Researcher: The surface in question belongs to cytochrome C from Bradyrhizobium: a largely helical patch of leucines, alanines, valines and threonines, interrupted by a loop. An 82-residue minibinder covers it.

The target sequence is MKLRGYSVALLMVCSLAPLAIAQSGQSNLNASPTNEQYVPRLGDIMIAVQTRHIKLWFAGKAQNWDLAAYELRQLKAGLLEAALLYEGIPVSNVTTMTKPVQSISDAIDAKDGKRFAKAVGELTDGCNSCHQTMQRGFVVIQTPTAGPFGDRSFAPSKKP

The binder starts as MKKVKKRIAKRLIELYEESMANDDIEFSERVLELFYKKFPKLFKKSGDPSFKEKDMRKAFKSGDKEAIEEYLKEMKKFAKKL

Here is the predicted structure of the unmutated complex.
């Protein structure tokens, strides 16, 4: 009846138990944002940004340049909100997108549909580059082929 | 909710620095404007006069790099106190 044999067996059991306890860090996964200020989920911000990307595209295709400018401003605001609230997004991913955004703005000012389409393609490439950097490469954005807005007219307003 | 405020301040400073490095004066101005809106007590706690939007707009419209850099220093000083 000697305690020396128990010491080796207990060490092996203890090493497994701490790993199981460490994996129960579900308190971090269950931690909600504080209710003092509502913080939208990144996915919800990205849905809004995607909506603006689609509307921007069809506005420019219809040569509704006022609508295109409006949707571009809303898209910029969404990207800034994501970068502001989510420190895991490298700031260079956000600021790099300002160049294609400016190119779209310039094409809108020039009312140039070819430049607009090219610049939106460059923005779209930026969306996908950021998704790859964030290990979300399975989220692929393309220039829209069809819109989900069957109740929306993109035609320019006929005003004198 | 000091952790959220400190995180927001640090992000705005990072965005301002990166936009300045890219010579994106318009985006830099947008970021500073948002910093002031999020932290309106910036100058009250430091004893500075209240933020004057006209002075900010003038500095950014003229491309006054020294004034734009001074705003960065003020943001960093404020963030250290959060």
């Amino acid at each position: 009846m000697k305690l020396r044999g128990y010491s080796v067996a207990l060490l092996m059991v203890c090493s497994l138990a701490p790993l199981a306890i460490a994996q129960s860090g579900q308190s971090n996964l269950n931690a909600s944002p504080t209710n003092e200020q509502y913080v939208p989920r990144l996915g919800d911000i990205m849905i809004a940004v995607q909506t603006r990307h689609i509307k921007l595209w069809f506005a420019g295709k219809a040569q509704n340049w006022d609508l295109a400018a409006y949707e571009l401003r809303q898209l910029k605001a969404g990207l800034l909100e994501a970068a502001l609230l989510y420190e895991g997004i490298p700031v260079s991913n956000v600021t790099t997108m300002t160049k294609p955004v400016q190119s779209i703005s310039d094409a809108i000012d020039a009312k140039d549909g070819k430049r607009f389409a090219k610049a939106v393609g460059e923005l779209t490439d930026g969306c996908n580059s950021c998704h790859q950097t964030m290990q979300r490469g399975f989220v692929v954005i393309q220039t829209p082929t069809a819109g989900p807005f069957g109740d929306r007219s993109f035609a320019p307003s006929k005003k004198p | 909710m000091k952790k959220v405020k400190k995180r927001i301040a640090k992000r705005l400073i990072e965005l301002y620095e990166e936009s300045m490095a890219n010579d994106d004066i318009e985006f830099s101005e947008r970021v500073l404007e948002l910093f002031y809106k999020k932290f309106p007590k910036l100058f009250k706690k430091s004893g500075d006069p209240s933020f004057k939007e006209k002075d900010m707009r003038k500095a950014f419209k003229s491309g006054d790099k020294e004034a734009i850099e001074e705003y960065l220093k003020e943001m960093k000083k404020f963030a250290k106190k959060l």

Modeller: Every structure here, and every gain, loss or neutral result, is a computational estimate and not a measurement. Each variant is compared with the baseline, the best design up to that point.

Researcher: What does V4I+R11N do?

Modeller: The predicted effect is strongly negative, and no reliable pose emerges. Both positions lie in the binder's first helix. V4 has no stable contact, while R11 hydrogen-bonds to the backbone of target A83, Y86 and I89 and rests against L84 and E87. Asparagine is probably too short to do the same, though the two substitutions are not separated here.

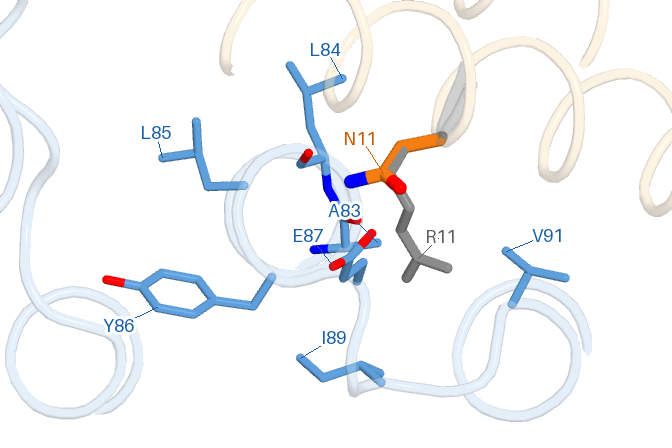
R11N laid onto the baseline pose near target A83, Y86 and I89, with the old side chain gray, the new one orange and target residues blue. Here and below, any dashes link polar atoms that lie close in one sampled model; the text follows the consensus of the predictions, so the two can differ.

Researcher: And L15Q?

Modeller: The modelled interface deteriorates sharply. Binder L15, also in the first helix, sits against target A83, V91 and V94. The variant has no dependable pose, plausibly because a polar amide is poorly suited to these nonpolar neighbours.

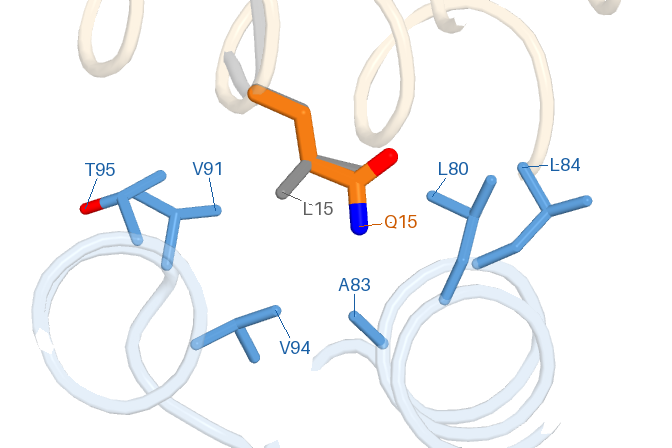
L15Q laid onto the baseline pose near target A83, V91 and V94.

Researcher: How does E14R fare?

Modeller: Its predicted effect is negative. Binder E14, one residue back along the helix, leans on target V91, and with arginine the placement becomes uncertain. That contact alone doesn't explain why reversing the charge matters.

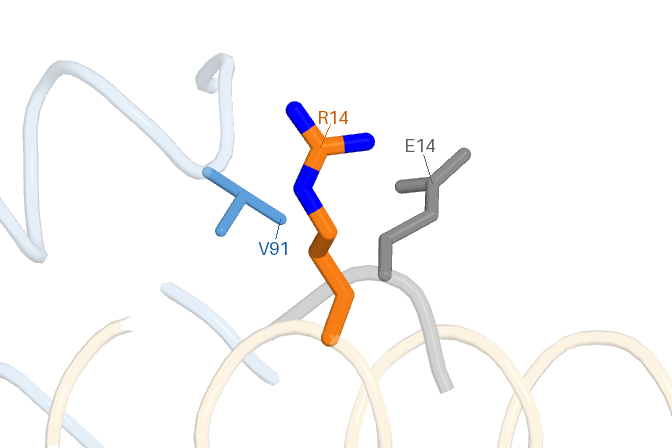
E14R beside target V91.

Researcher: What about R11Q+F27A?

Modeller: The modelled interface deteriorates, leaving no trustworthy pose. Glutamine lacks the reach and charge of binder R11. In the second helix, alanine removes the F27 ring that lies against target L80 and T98. Either loss could be responsible.

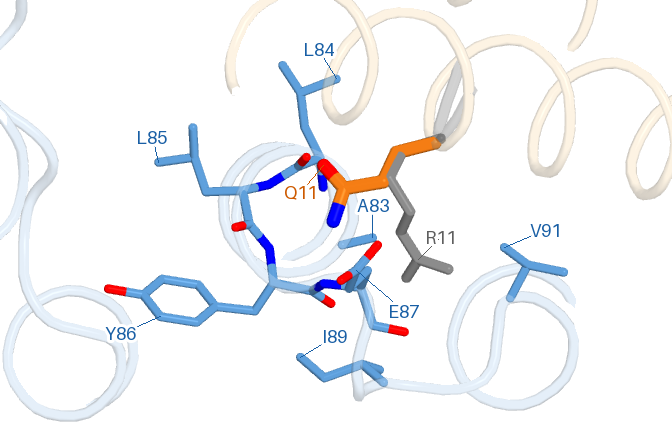
R11Q laid onto the baseline pose near target A83, Y86 and I89.

Researcher: What happens with D24E+F27D?

Modeller: The predicted effect is negative, and the docking is uncertain. Binder D24, in the loop between the first two helices, hydrogen-bonds to target T98, and a longer glutamate may upset that geometry. F27D also puts a charge where a ring meets target L80. Their shares can't be told apart.

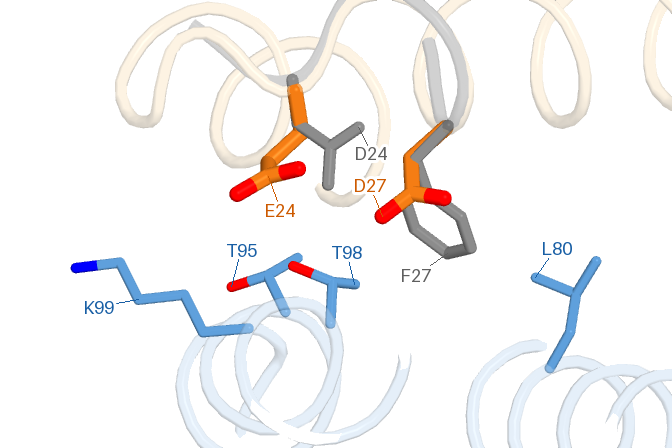
D24E+F27D laid onto the baseline pose near target L80 and T98.

Researcher: And R11P+S19T?

Modeller: Here the modelled interface deteriorates badly, with no credible pose. Binder S19 only grazes target T95. Proline can't supply R11's hydrogen bonds and tends to disrupt helices, so it is the likelier cause, but that is an inference.

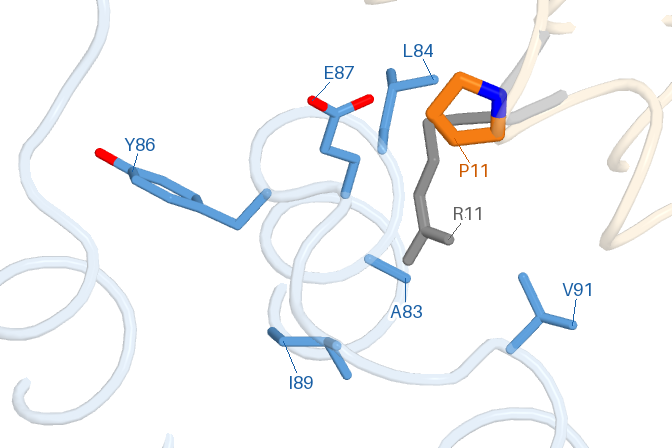
R11P laid onto the baseline pose near target A83, Y86 and I89.

Researcher: What does E18Q change?

Modeller: The predicted effect is neutral. Binder E18, late in the first helix, contacts target V91, S92 and T95, whereas glutamine keeps only T95. Neither the charge nor the full set of contacts appears essential.

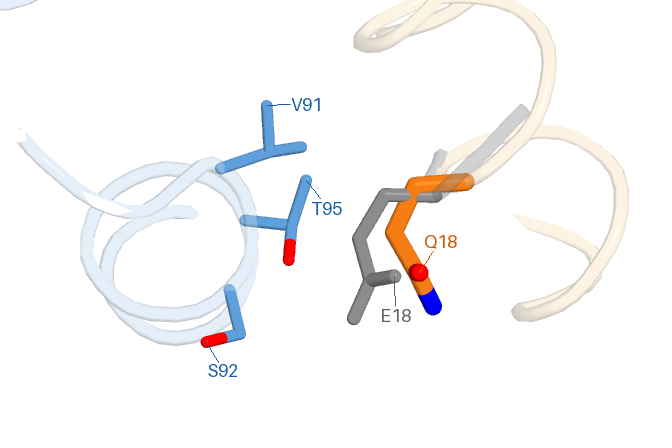
E18Q with target V91, S92 and T95.

Researcher: How about M1E?

Modeller: The modelled interface is about as good as before. The binder's first residue goes from having no stable contact to brushing target Q37. The pose shifts and binder E14 leaves target V91, so that contact seems dispensable. The baseline stays.

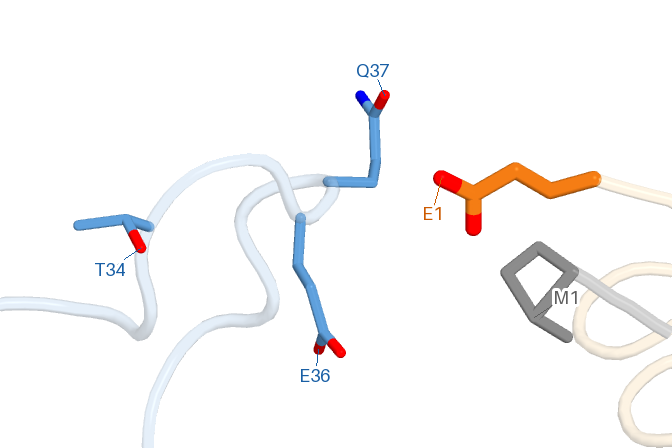
M1E near target T34, E36 and Q37.

Researcher: What does R11I do?

Modeller: The predicted effect is negative, and the binder has no well-defined placement. This substitution isolates position 11. Isoleucine offers a greasy surface for target L84 but no side-chain donors for the backbone, which suggests that packing alone is insufficient.

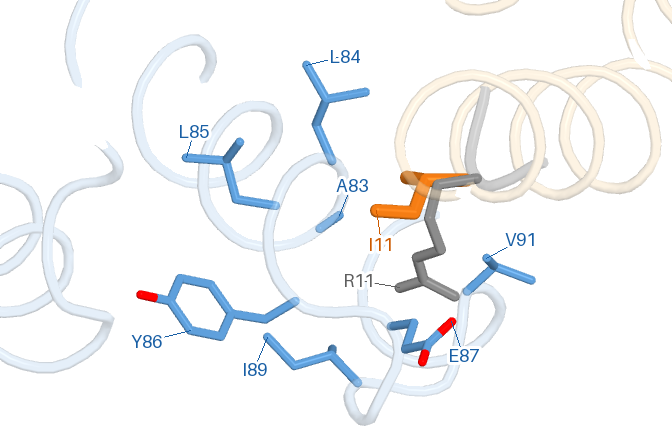
R11I laid onto the baseline pose near target A83, L84, Y86 and I89.

Researcher: And E18M?

Modeller: Overall, the modelled interface is essentially unchanged. Methionine covers target V91, S92 and T95 as glutamate does. Binder R11 adds a hydrogen bond to the backbone of target E87, and binder D24 settles against target T98, without a net gain. The baseline keeps E18.

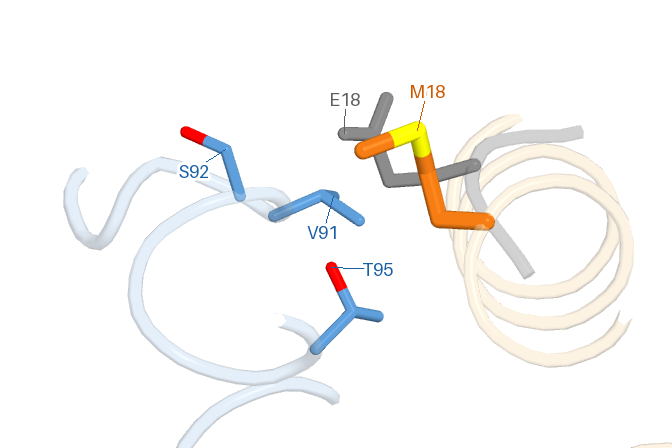
E18M with target V91, S92 and T95.

Researcher: What comes of R11A?

Modeller: The modelled interface deteriorates, and the pose is unreliable. Alanine favors helices, so a broken helix is an unlikely explanation. More probably, the design misses arginine's long chain and its hydrogen bonds to target A83, Y86 and I89.

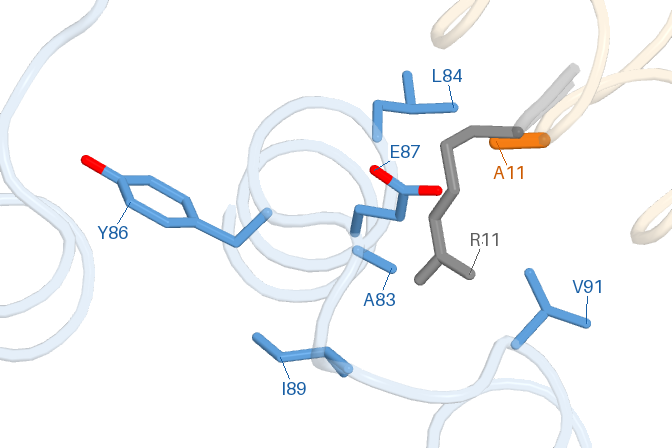
R11A near target A83, Y86 and I89.

Researcher: What about K77E?

Modeller: The predicted effect is positive, and this variant becomes the baseline. Position 77 lies in the binder's fifth helix, where neither residue makes a lasting contact with the target, so contacts don't explain the gain. Less positive charge on a lysine-rich binder might help, but that is conjecture.

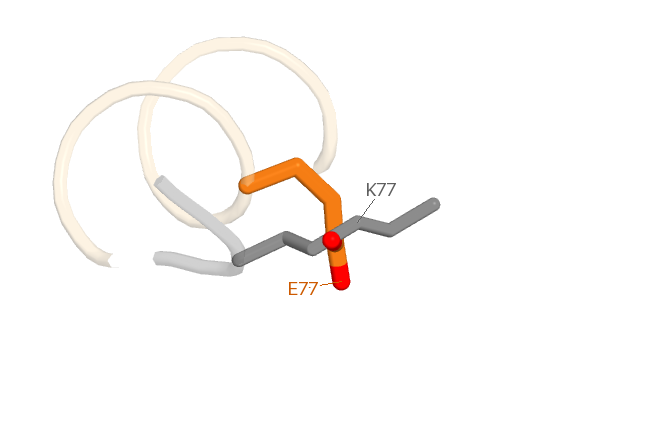
K77E, with no target residue close enough to be drawn.

Researcher: How does V4Y+R7W compare?

Modeller: Against the new baseline, the predicted effect is negative, with no convincing pose. In that baseline, binder V4 touches target V39, while binder R7 hydrogen-bonds to the backbone of target L85 and lies along E87. Two large rings may crowd this end of the first helix, or the arginine's bond may be missed.

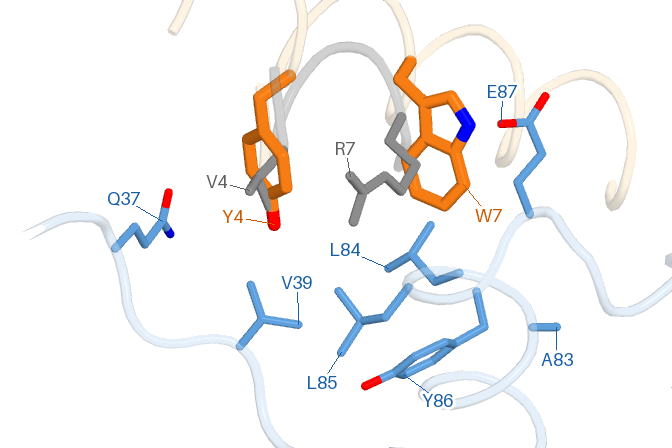
V4Y+R7W near target V39, L85 and E87.

Researcher: And R30Y?

Modeller: The modelled interface improves. Binder R30, in the second helix, holds a positive charge close to target K76. Tyrosine instead packs against K76 and L80, and binder R7 gains a salt bridge with target E87. The ring probably helps by relieving repulsion and covering nonpolar surface, including the lysine's carbon chain. R30Y joins K77E in the baseline.

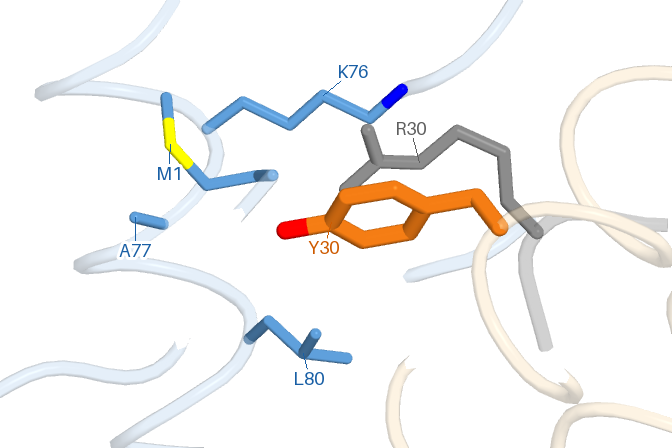
R30Y with target K76, A77 and L80.

Researcher: What does M1F do?

Modeller: Its predicted effect is negligible. Binder M1 skims target N35 and Q37, and phenylalanine makes firmer contact with Q37, but the salt bridge between binder R7 and target E87 disappears. The substitution isn't kept.

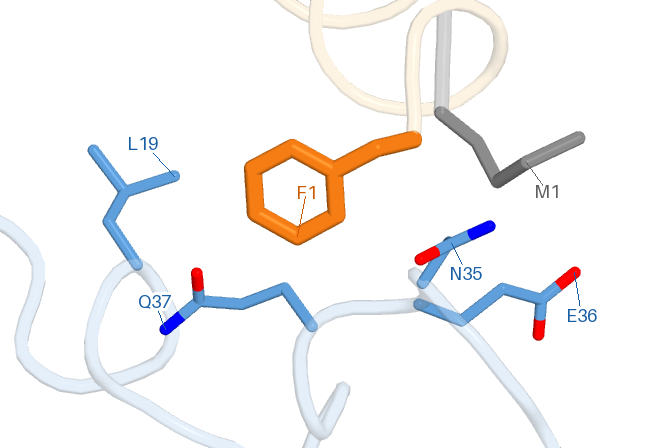
M1F near target N35, E36 and Q37.

Researcher: What about L15I+F27Y?

Modeller: The predicted effect is positive, and both substitutions enter the baseline. Binder L15 meets target V91 and V94 at this stage, while isoleucine meets only V91. Binder Y27 lies against target K76 and T98, as F27 does in the preceding baseline. The pose shifts, and R7 loses its salt bridge. These contacts don't account for the gain, and neither substitution can be credited alone, although both preserve the character of their side chains.

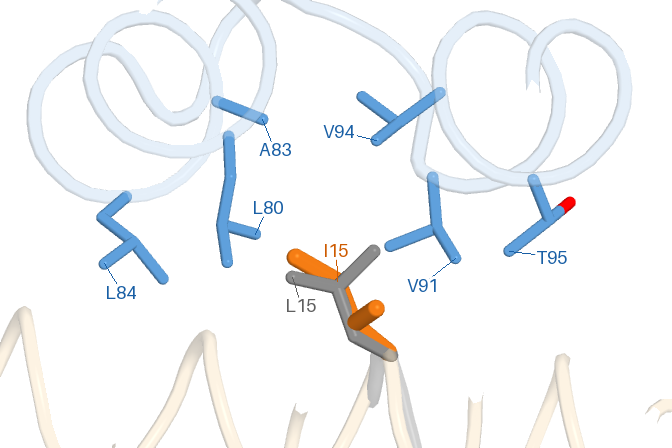
L15I near target A83, V91 and V94.

Researcher: Which design is best overall?

Modeller: The one carrying L15I+F27Y+R30Y+K77E. Its modelled interface is greatly improved over the start and is predicted with confidence.

Its sequence is MKKVKKRIAKRLIEIYEESMANDDIEYSEYVLELFYKKFPKLFKKSGDPSFKEKDMRKAFKSGDKEAIEEYLKEMKEFAKKL

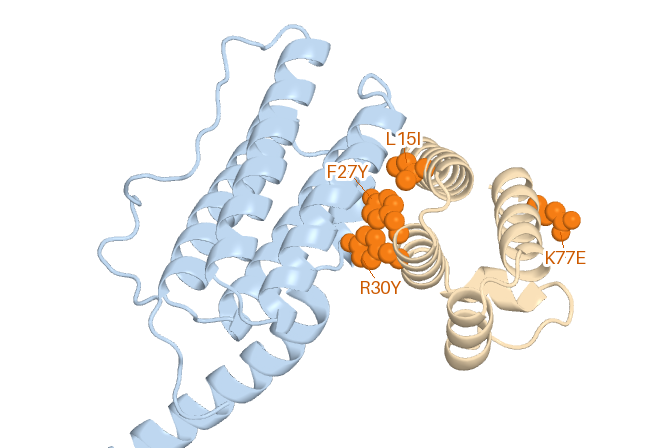
The final complex, with the target pale blue, the binder pale orange and the side chains that differ from the start as orange spheres.

Researcher: So what does this target want from a binder?

Modeller: The predictions favor arginine at binder position 11, which in the final model hydrogen-bonds to the backbone of target A83 and I89. Every variant replacing it fares worse, including two single substitutions. Nearby, binder R7 bonds to the backbone of target L85, and binder K10 forms a salt bridge with target E87.

They also favor nonpolar side chains along the first helix, with binder I8, L12 and I15 against target L85, L84 and V91 respectively. Position 15 accommodates leucine or isoleucine. On the second helix, aromatic rings at 27 and 30 suit the stretch around target K76, L80 and T98, alongside binder L34 on L80 and binder D24 bonded to T98. Binder positions 1 and 18 tolerate the replacements tried, and glutamate is preferred to lysine at 77 for unclear reasons.

The predictions argue against glutamine at binder position 15, arginine at 14, and a positive charge at 30 facing target K76. With less certainty, because those substitutions come in pairs, they also discourage removing the ring at 27 or placing bulky rings at 4 and 7.